# A two-helix minibinder against a fructose transporter IIA subunit

The site on this target, the PTS fructose transporter subunit IIA from unclassified Elusimicrobiota, poses a problem of mixed chemistry. Aliphatic side chains lie among arginines, lysines and glycine-rich loops with exposed backbone. A binder has to cover the nonpolar surface without stranding polar groups that would otherwise bond to water.

Target sequence: MKILDFLAESCVLTELEGKTKKAVVTELVEVLAKKKSQLKNVDKVVEAIMKRESTGSTGIGQGVAIPHAKSEDVTRIVASLGISKAGIDFDSLDGEPVYIIFLMVAPPESISEHLQAIAKISRLLKDKFFRQSLRDAQTPSDIIKIIKEEDEL

Starting binder, 66 residues: SNLLEEAAEFHDKAKYILSRDFEEALEEIQEEIDNNDDLTEEEIEELEEKMEQIRKLQKMLLKLLQ

Predicted starting complex, target first:
């Protein structure tokens, strides 16, 4: 699978406006909902993600969070990616701010693909140079290019 | 070096996060088996096969996060 199979350029934000965990999750779900064929009920999906967060933060550390949830409101795996210049308190496992937020929502019946996608983006985000390239990117198109190059075998 | 330690810490935390999702997926299937009196034997077998697929996937993904 390729990350760009479920992350569209229109769902990349190079400068998040939200200042809290819930605000950035909401902002990233709202981007997905701009196409109603992707996602219909923003509040319902935000609640699902925040419920998953309550069982243990998805702030991996080193500036990265991977908020995610299962929801019947999507018919396929969809993702959005946001960069915070200032950093967000995401209750990260290393106690540091988050600058890269990769949000993912999948149908309940796609759990195996969902888990594989989470593992794949986590493996890419382990690379310090990849994280720095995402943070330095100027446009959503630049981010798409960076991901395309790094997601090759 | 510090880069190797940082990568290992990231890896361990990503595994921890993903393990919570695997545990939840398995628990949900088991609760369906335990609590849905309307399931046929074939439906139970299908759910048990799905659980086994998820366990195999967990083992594979621990290697991919290296």
């Amino acid at each position: 699978m390729k990350i760009l199979d479920f992350l569209a350029e229109s769902c990349v934000l190079t400068e998040l406006e939200g200042k809290t965990k819930k605000a950035v999750v909401t902002e990233l779900v709202e981007v997905l909902a701009k196409k109603k064929s992707q996602l219909k009920n923003v509040d319902k999906v935000v609640e699902a993600i925040m419920k998953r967060e309550s069982t243990g933060s998805t702030g991996i550390g080193q500036g990265v969070a991977i908020p995610h949830a299962k929801s019947e409101d999507v018919t396929r795996i969809v993702a959005s990616l946001g960069i915070s210049k200032a950093g967000i308190d995401f209750d990260s496992l290393d106690g540091e701010p988050v600058y890269i937020i990769f949000l993912m929502v999948a149908p309940p019946e796609s759990i195996s693909e969902h888990l594989q996608a989470i593992a794949k983006i986590s493996r890419l985000l382990k690379d310090k140079f990849f994280r720095q390239s995402l943070r330095d990117a100027q446009t959503p198109s630049d981010i798409i290019k960076i991901i395309k190059e790094e997601d090759e075998l | 070096s510090n880069l190797l330690e940082e990568a290992a810490e990231f890896h361990d935390k990503a595994k921890y996060i993903l393990s919570r999702d695997f545990e939840e997926a398995l628990e949900e299937i088991q609760e369906e088996i335990d609590n849905n009196d309307d399931l046929t034997e074939e439906e139970i077998e299908e759910l048990e096969e799905k659980m086994e697929q998820i366990r195999k996937l967990q083992k594979m993904l621990l290697k991919l996060l290296q």

Nothing here is measured in a laboratory; both the structures and the effect of each change are computed predictions.

The binder's first helix lays F10 and I17 against the target's I60 loop and pairs D21 and E28 with target R52 and K70. Its second helix rests leucines on the target helix running from I111 to K126. Substitutions always refer to the binder, and each mutant is compared with the working design, the best found up to that point.

## The helical face and the I60 loop

The mutant L18→V, L57→M, L65→M is predicted to weaken binding and is set aside. Binder L18 covers target I118 and A119, whereas the shorter valine only grazes I118. M57 keeps target S112 but gives up L115 and Q116, and M65 loses S122 and a backbone hydrogen bond to K126. All three remain hydrophobic, so shape is the likely difficulty.

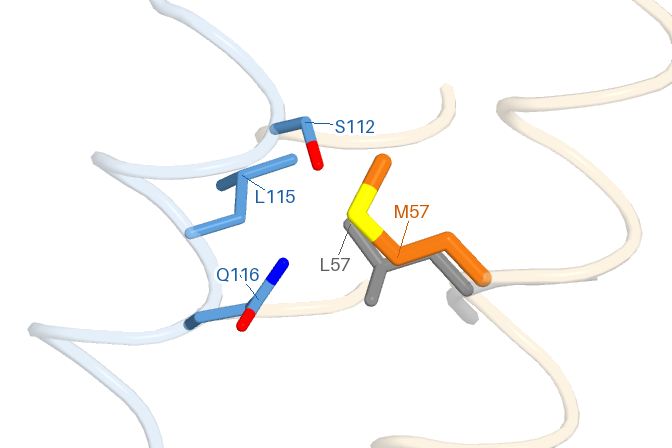
L57→M beside target S112, L115 and Q116, with the old side chain gray, the new one orange and target residues blue. The close-ups each come from a single predicted structure, whose polar contacts are dashed; the text goes by what most predictions agree on, which may be fewer bonds.

With K13→N and I54→L, predicted binding is improved, and this mutant becomes the working design. The lysine lies against target I60, L93 and D94. Asparagine lets go of D94 but hydrogen-bonds to the backbone of I60, a natural role for a short amide beside an exposed loop. Position 54 is marginal with either side chain, so the new bond is the likelier cause, though it is not tested alone.

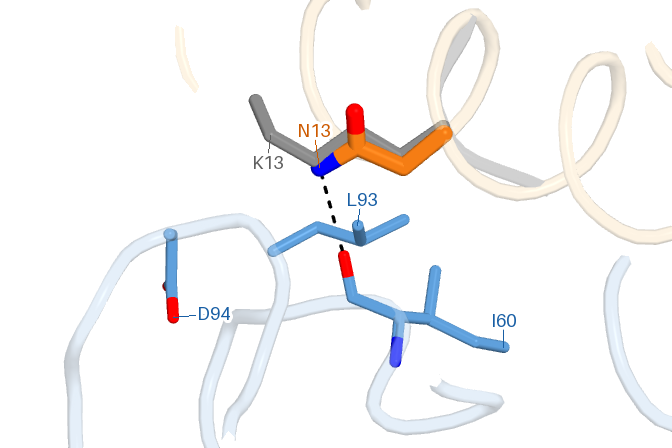
K13→N with target I60, L93 and D94.

Combining E9→K, F10→I, F22→Y and L65→P scores far below the working design. The F10 ring spans target I60, G61, Q62, V64, L125 and K126; isoleucine reaches only I60, Q62 and K126. Proline, a poor fit for a helix, loses the leucine's packing on target A119 and R123. K9 stays peripheral and Y22 still meets target L115, which points toward positions 10 and 65.

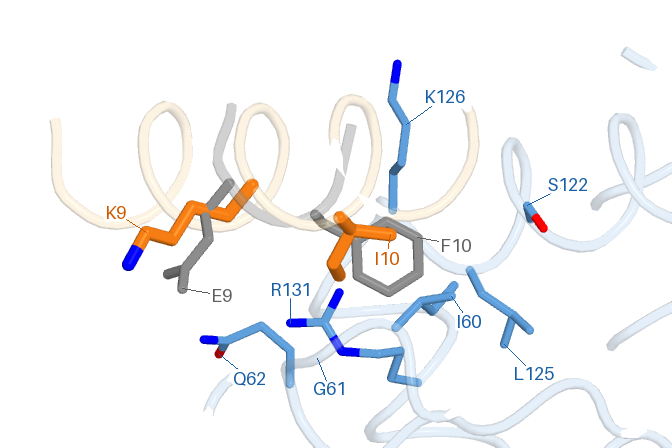
F10→I and E9→K near target I60, Q62, L125 and K126.

Predicted binding is greatly reduced by H11→Y, N13→L and Y16→V. No reliable complex emerges, so the new contacts cannot be read. Binder H11 and Y16 only brush the target beforehand, while N13 bonds to the I60 backbone, something a leucine side chain cannot do.

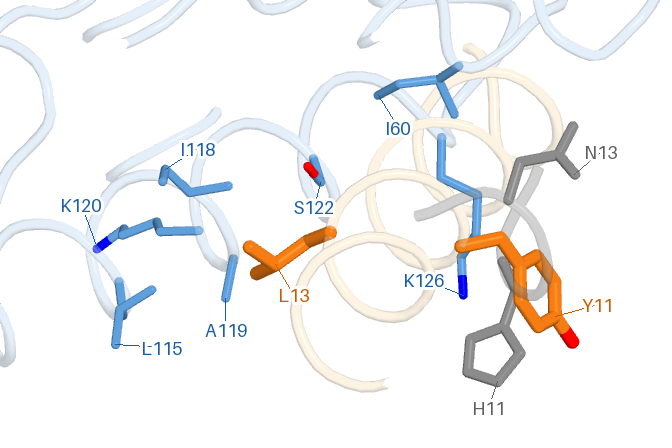
H11→Y and N13→L, laid onto the earlier design's pose, near target I60, S122 and K126.

The substitutions L18→F, F22→H, L54→Y and L57→R are together predicted to weaken binding severely, again leaving the binder's placement uncertain. The original residues line the target's helical face around S112, L115, Q116 and I118. Added bulk and polarity may disrupt this largely nonpolar seam, but no single culprit can be identified.

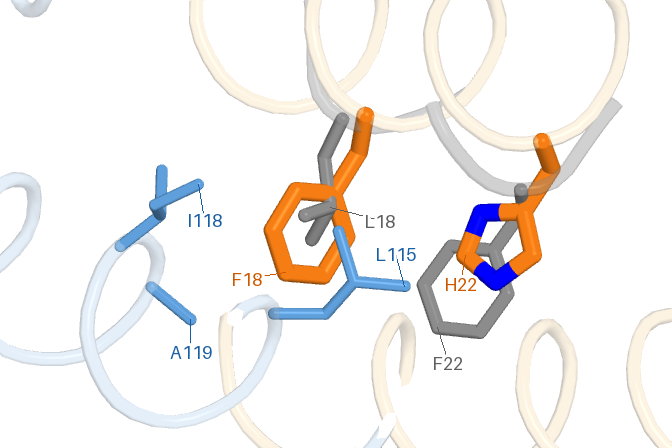
L18→F and F22→H beside target L115, I118 and A119.

## The outer surface and the first helix

After E23→K and E52→K, predicted binding is essentially unchanged, and the working design stays as it is. Neither binder position makes a lasting contact with the target before or after, which probably explains why both charge reversals are tolerated.

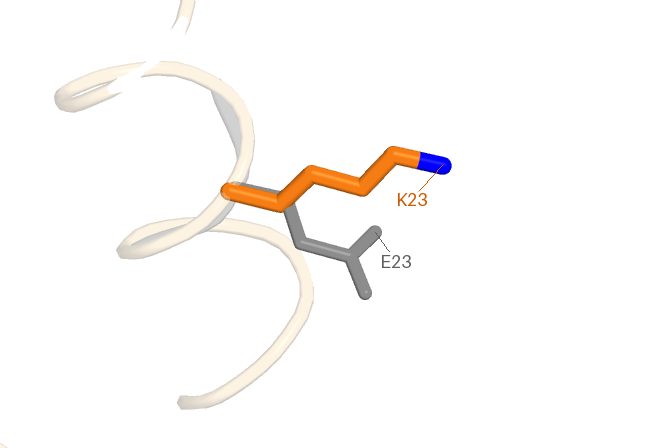
E23→K, with no target residue close enough to be drawn.

The pair F10→L and E28→D scores far below the working design. D28 preserves the salt bridge to target K70, but L10 falls short of V64 and L125. Binder I17 also loses its backbone hydrogen bond to target R52, although H11 gains a bond to K126. As with isoleucine, an aliphatic group seems too small to replace the ring at position 10.

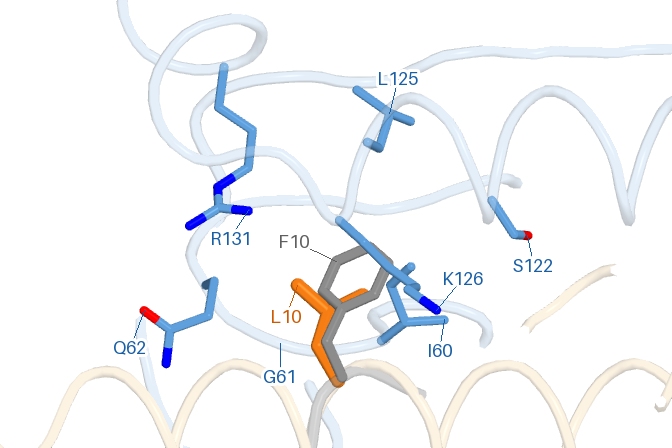
F10→L among target I60, Q62, L125 and K126.

Introducing F10→Y with N13→Y is predicted to weaken binding sharply. Y13 packs against target I60, L93 and D94 without the asparagine's hydrogen bond, and Y10 has no consistent contact at all. The bond from binder I17 to target R52 disappears too. The first helix may be sitting differently, and either tyrosine could be responsible.

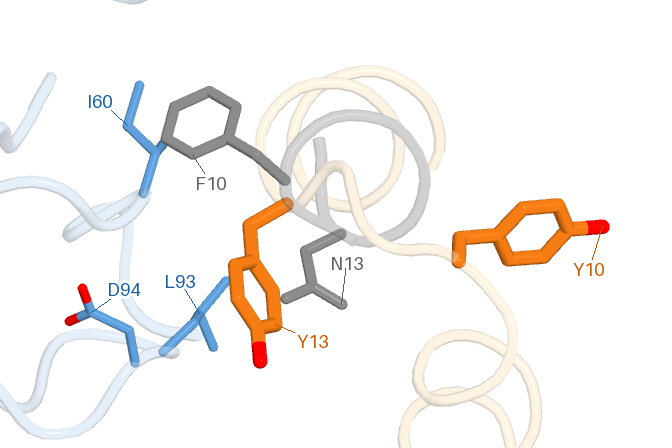
F10→Y and N13→Y with target I60, L93 and D94, the old binder laid onto the new pose.

## The C-terminal end and the polar contacts

Predicted binding is reduced in the mutant F22→L, L64→F, L65→I. L22 still meets target L115, and F64, like the leucine before it, merely skims R123. The visible loss is at binder position 65, where isoleucine retains neither the packing on target A119 and R123 nor the backbone bond to K126.

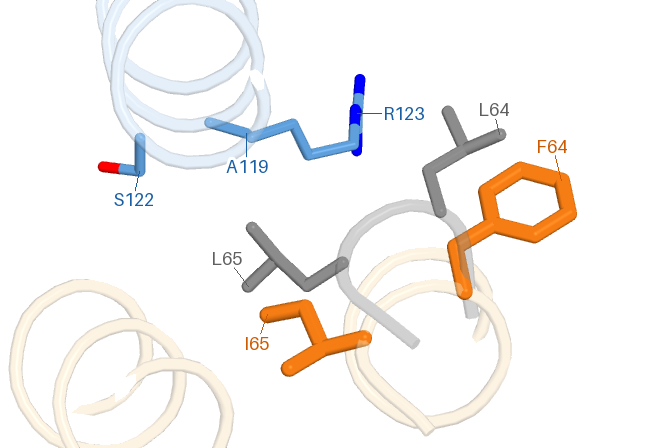
L65→I and L64→F near target A119, S122 and R123.

A mutant carrying E6→D, N13→L, R20→K and D21→E scores far below the working design. E21 reproduces the aspartate's bonds to target R52 and H68, and K20 still bonds to the T55 backbone. However, D6 no longer reaches target Q62, and binder I17 loses its bond to R52. L13 packs on target I60 and L93 without a hydrogen bond, adding to the suspicion that packing alone is insufficient there.

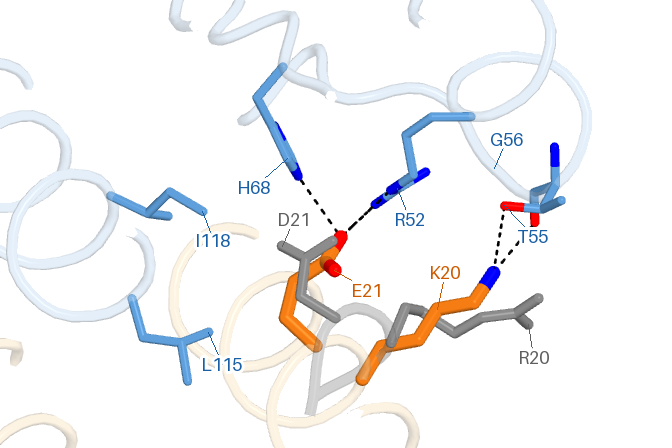
D21→E and R20→K with target R52, T55 and H68.

With E6→V, F10→H and E28→Q, predicted binding is again greatly reduced. The smaller, more polar histidine touches only target G61 and Q62, abandoning the aliphatic I60, V64 and L125. V6 loses contact with Q62, and Q28 turns the salt bridge with target K70 into a neutral hydrogen bond. Each could contribute.

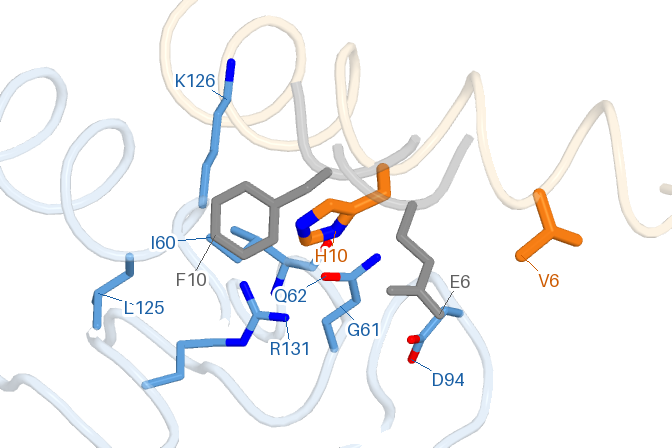
F10→H and E6→V near target I60, G61, Q62 and L125.

## The cleft by S122 and the basic rim

The combination F10→W, F22→Y, D37→P and L64→E is predicted to strengthen binding and becomes the working design. Tryptophan keeps the phenylalanine's contacts, extends to target S122 and hydrogen-bonds to its backbone; an indole offers both a broad nonpolar face and an NH donor. E64 forms a salt bridge with target R123, which leucine only grazed. Y22 has little hold on target L115, P37 lies in a loop with no target contact, and L65 loses its bond to K126. W10 and E64 are the plausible sources of the gain, though their shares cannot be separated.

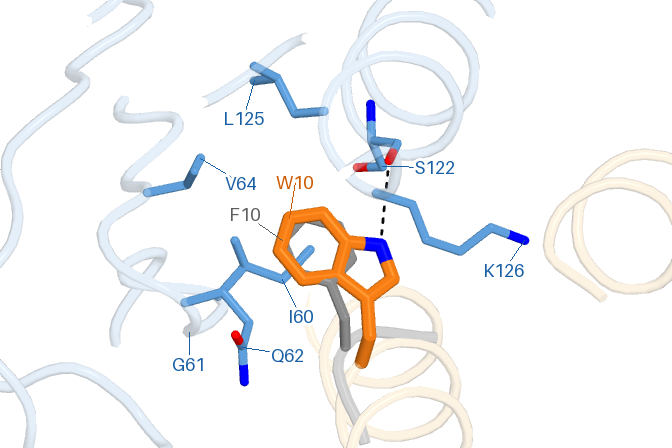
F10→W among target I60, V64, S122, L125 and K126.

Making N13→W, A14→Y, Y16→I and K50→F gives a mutant that scores far below this design and has no dependable binding geometry. It removes the asparagine that bonds to target I60 and the tyrosine that now covers G56 and L93. Large rings at binder positions 13 and 14 may also crowd the loop, but there are no contacts to confirm this.

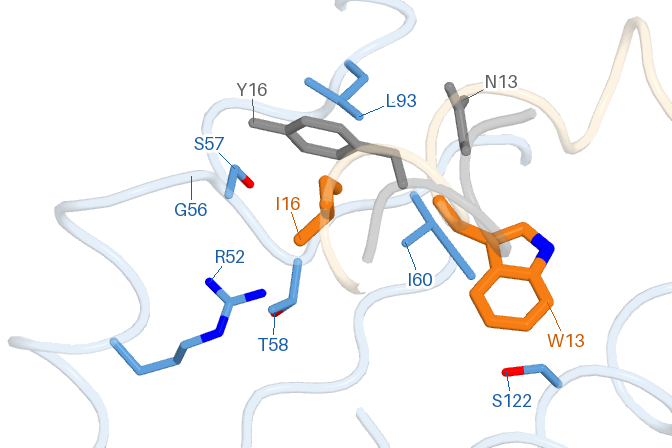
Y16→I and N13→W near target G56, I60 and L93.

Predicted binding is improved by H11→E, R20→I and M60→K, and all three are carried forward. Binder H11 has no stable partner by this stage, whereas glutamate pairs with target K126. R20 only skims target R52 and T55, while isoleucine packs against both and against G56, perhaps also relieving repulsion between the two arginines. Binder position 60 stays out of contact, so the other two substitutions are the likelier contributors.

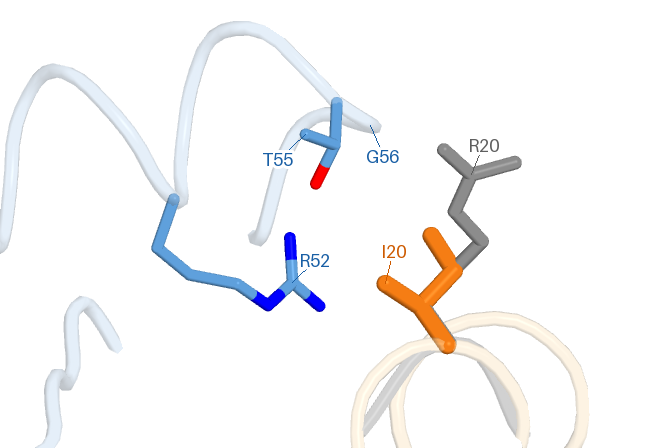
R20→I against target R52, T55 and G56.

## The hydrophobic seam and its borders

The mutant W10→Y, L18→I, L54→N, L65→M scores far below the working design. Here tyrosine keeps most of the tryptophan's contacts, including the bond to target S122, but misses L125. I18 trades target L115 for A119, N54 leaves I111, and M65 stays on A119. Binder L57 also slips off target L115 and Q116, so the cost may be spread along the seam.

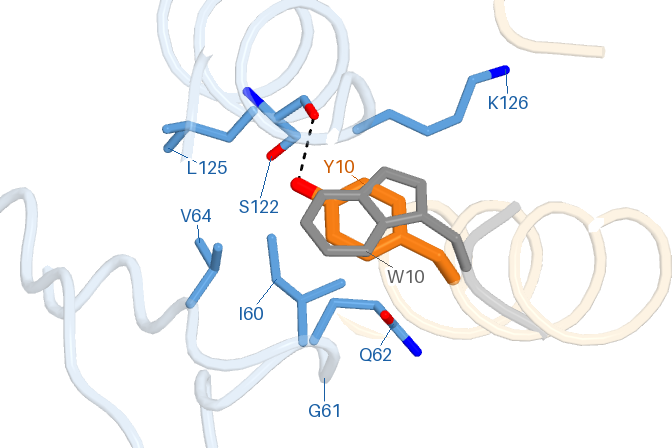
W10→Y with target I60, V64, S122 and L125.

Y22→R, A25→L and E28→G are jointly predicted to weaken binding greatly. Arginine gives up the tyrosine's contact with target L115, while L25 meets I111 just as alanine does. Glycine removes the salt bridge to target K70 and, being flexible, may also loosen the helix.

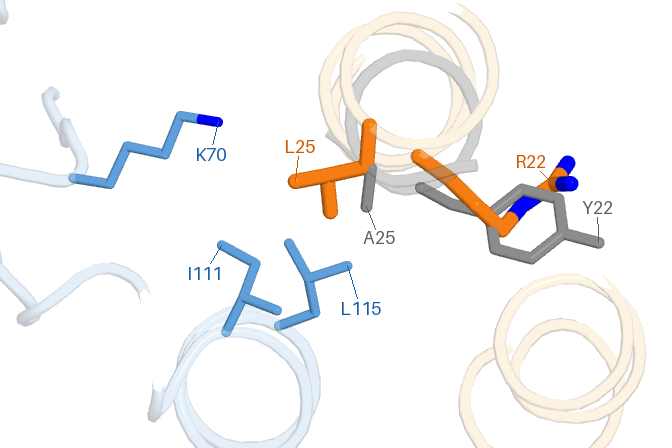
A25→L and Y22→R near target K70, I111 and L115.

With E6→D, I17→W, E64→W and L65→I, predicted binding is steeply reduced. W17 reaches target I66, H68 and I118 and keeps I60, but loses T58, L93 and the backbone bond to R52. W64 packs on target A119, K120 and R123, with a backbone hydrogen bond in place of the salt bridge. D6 touches target Q62, and I65 regains the bond to K126. Meanwhile, binder Y16, L18 and L54 each lose packing, suggesting that the added bulk displaces contacts that already fit.

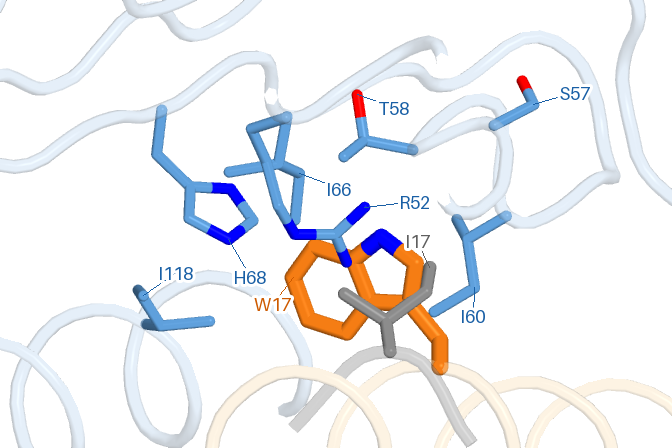
I17→W among target R52, T58, I60, H68 and I118.

## What this target asks of a binder

The best design carries F10→W, H11→E, K13→N, R20→I, F22→Y, D37→P, I54→L, M60→K and L64→E. It scores far above the starting binder, and its interface is predicted with confidence.

Final sequence: SNLLEEAAEWEDNAKYILSIDYEEALEEIQEEIDNNPDLTEEEIEELEEKMEQLRKLQKKLLKELQ

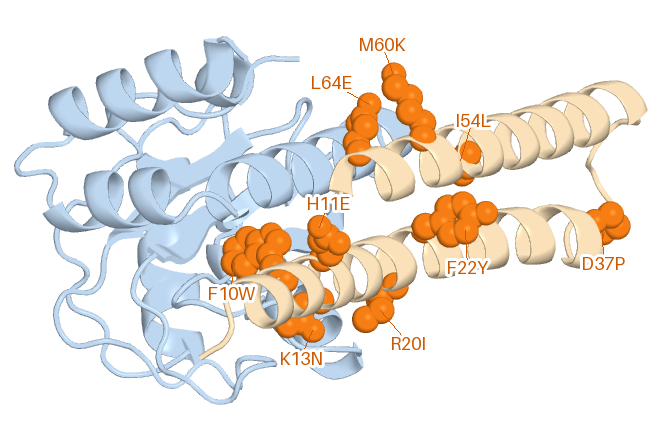
The final complex, with the target pale blue, the binder pale orange and the side chains that differ from the start as orange spheres.

The predictions favor a large aromatic at binder position 10, best of all a tryptophan that spans target I60, V64 and L125 and bonds to the S122 backbone. Beside the target's I60 loop they favor asparagine at 13, tyrosine at 16 and isoleucines at 17 and 20. Leucines at 18, 54, 57, 61 and 65, with an aromatic at 22 and alanine at 25, cover the target's helical face. Acidic residues at 11, 21, 28 and 64 answer target K126, R52, K70 and R123, respectively.

The same predictions argue against smaller side chains at binder position 10, losing the amide at 13, added bulk at 17, reshaping the leucine seam or neutralizing 28. Charge reversal is tolerated at 23 and 52, away from the interface. Because every mutant combines substitutions, these preferences are inferences from recurring patterns and modelled contacts.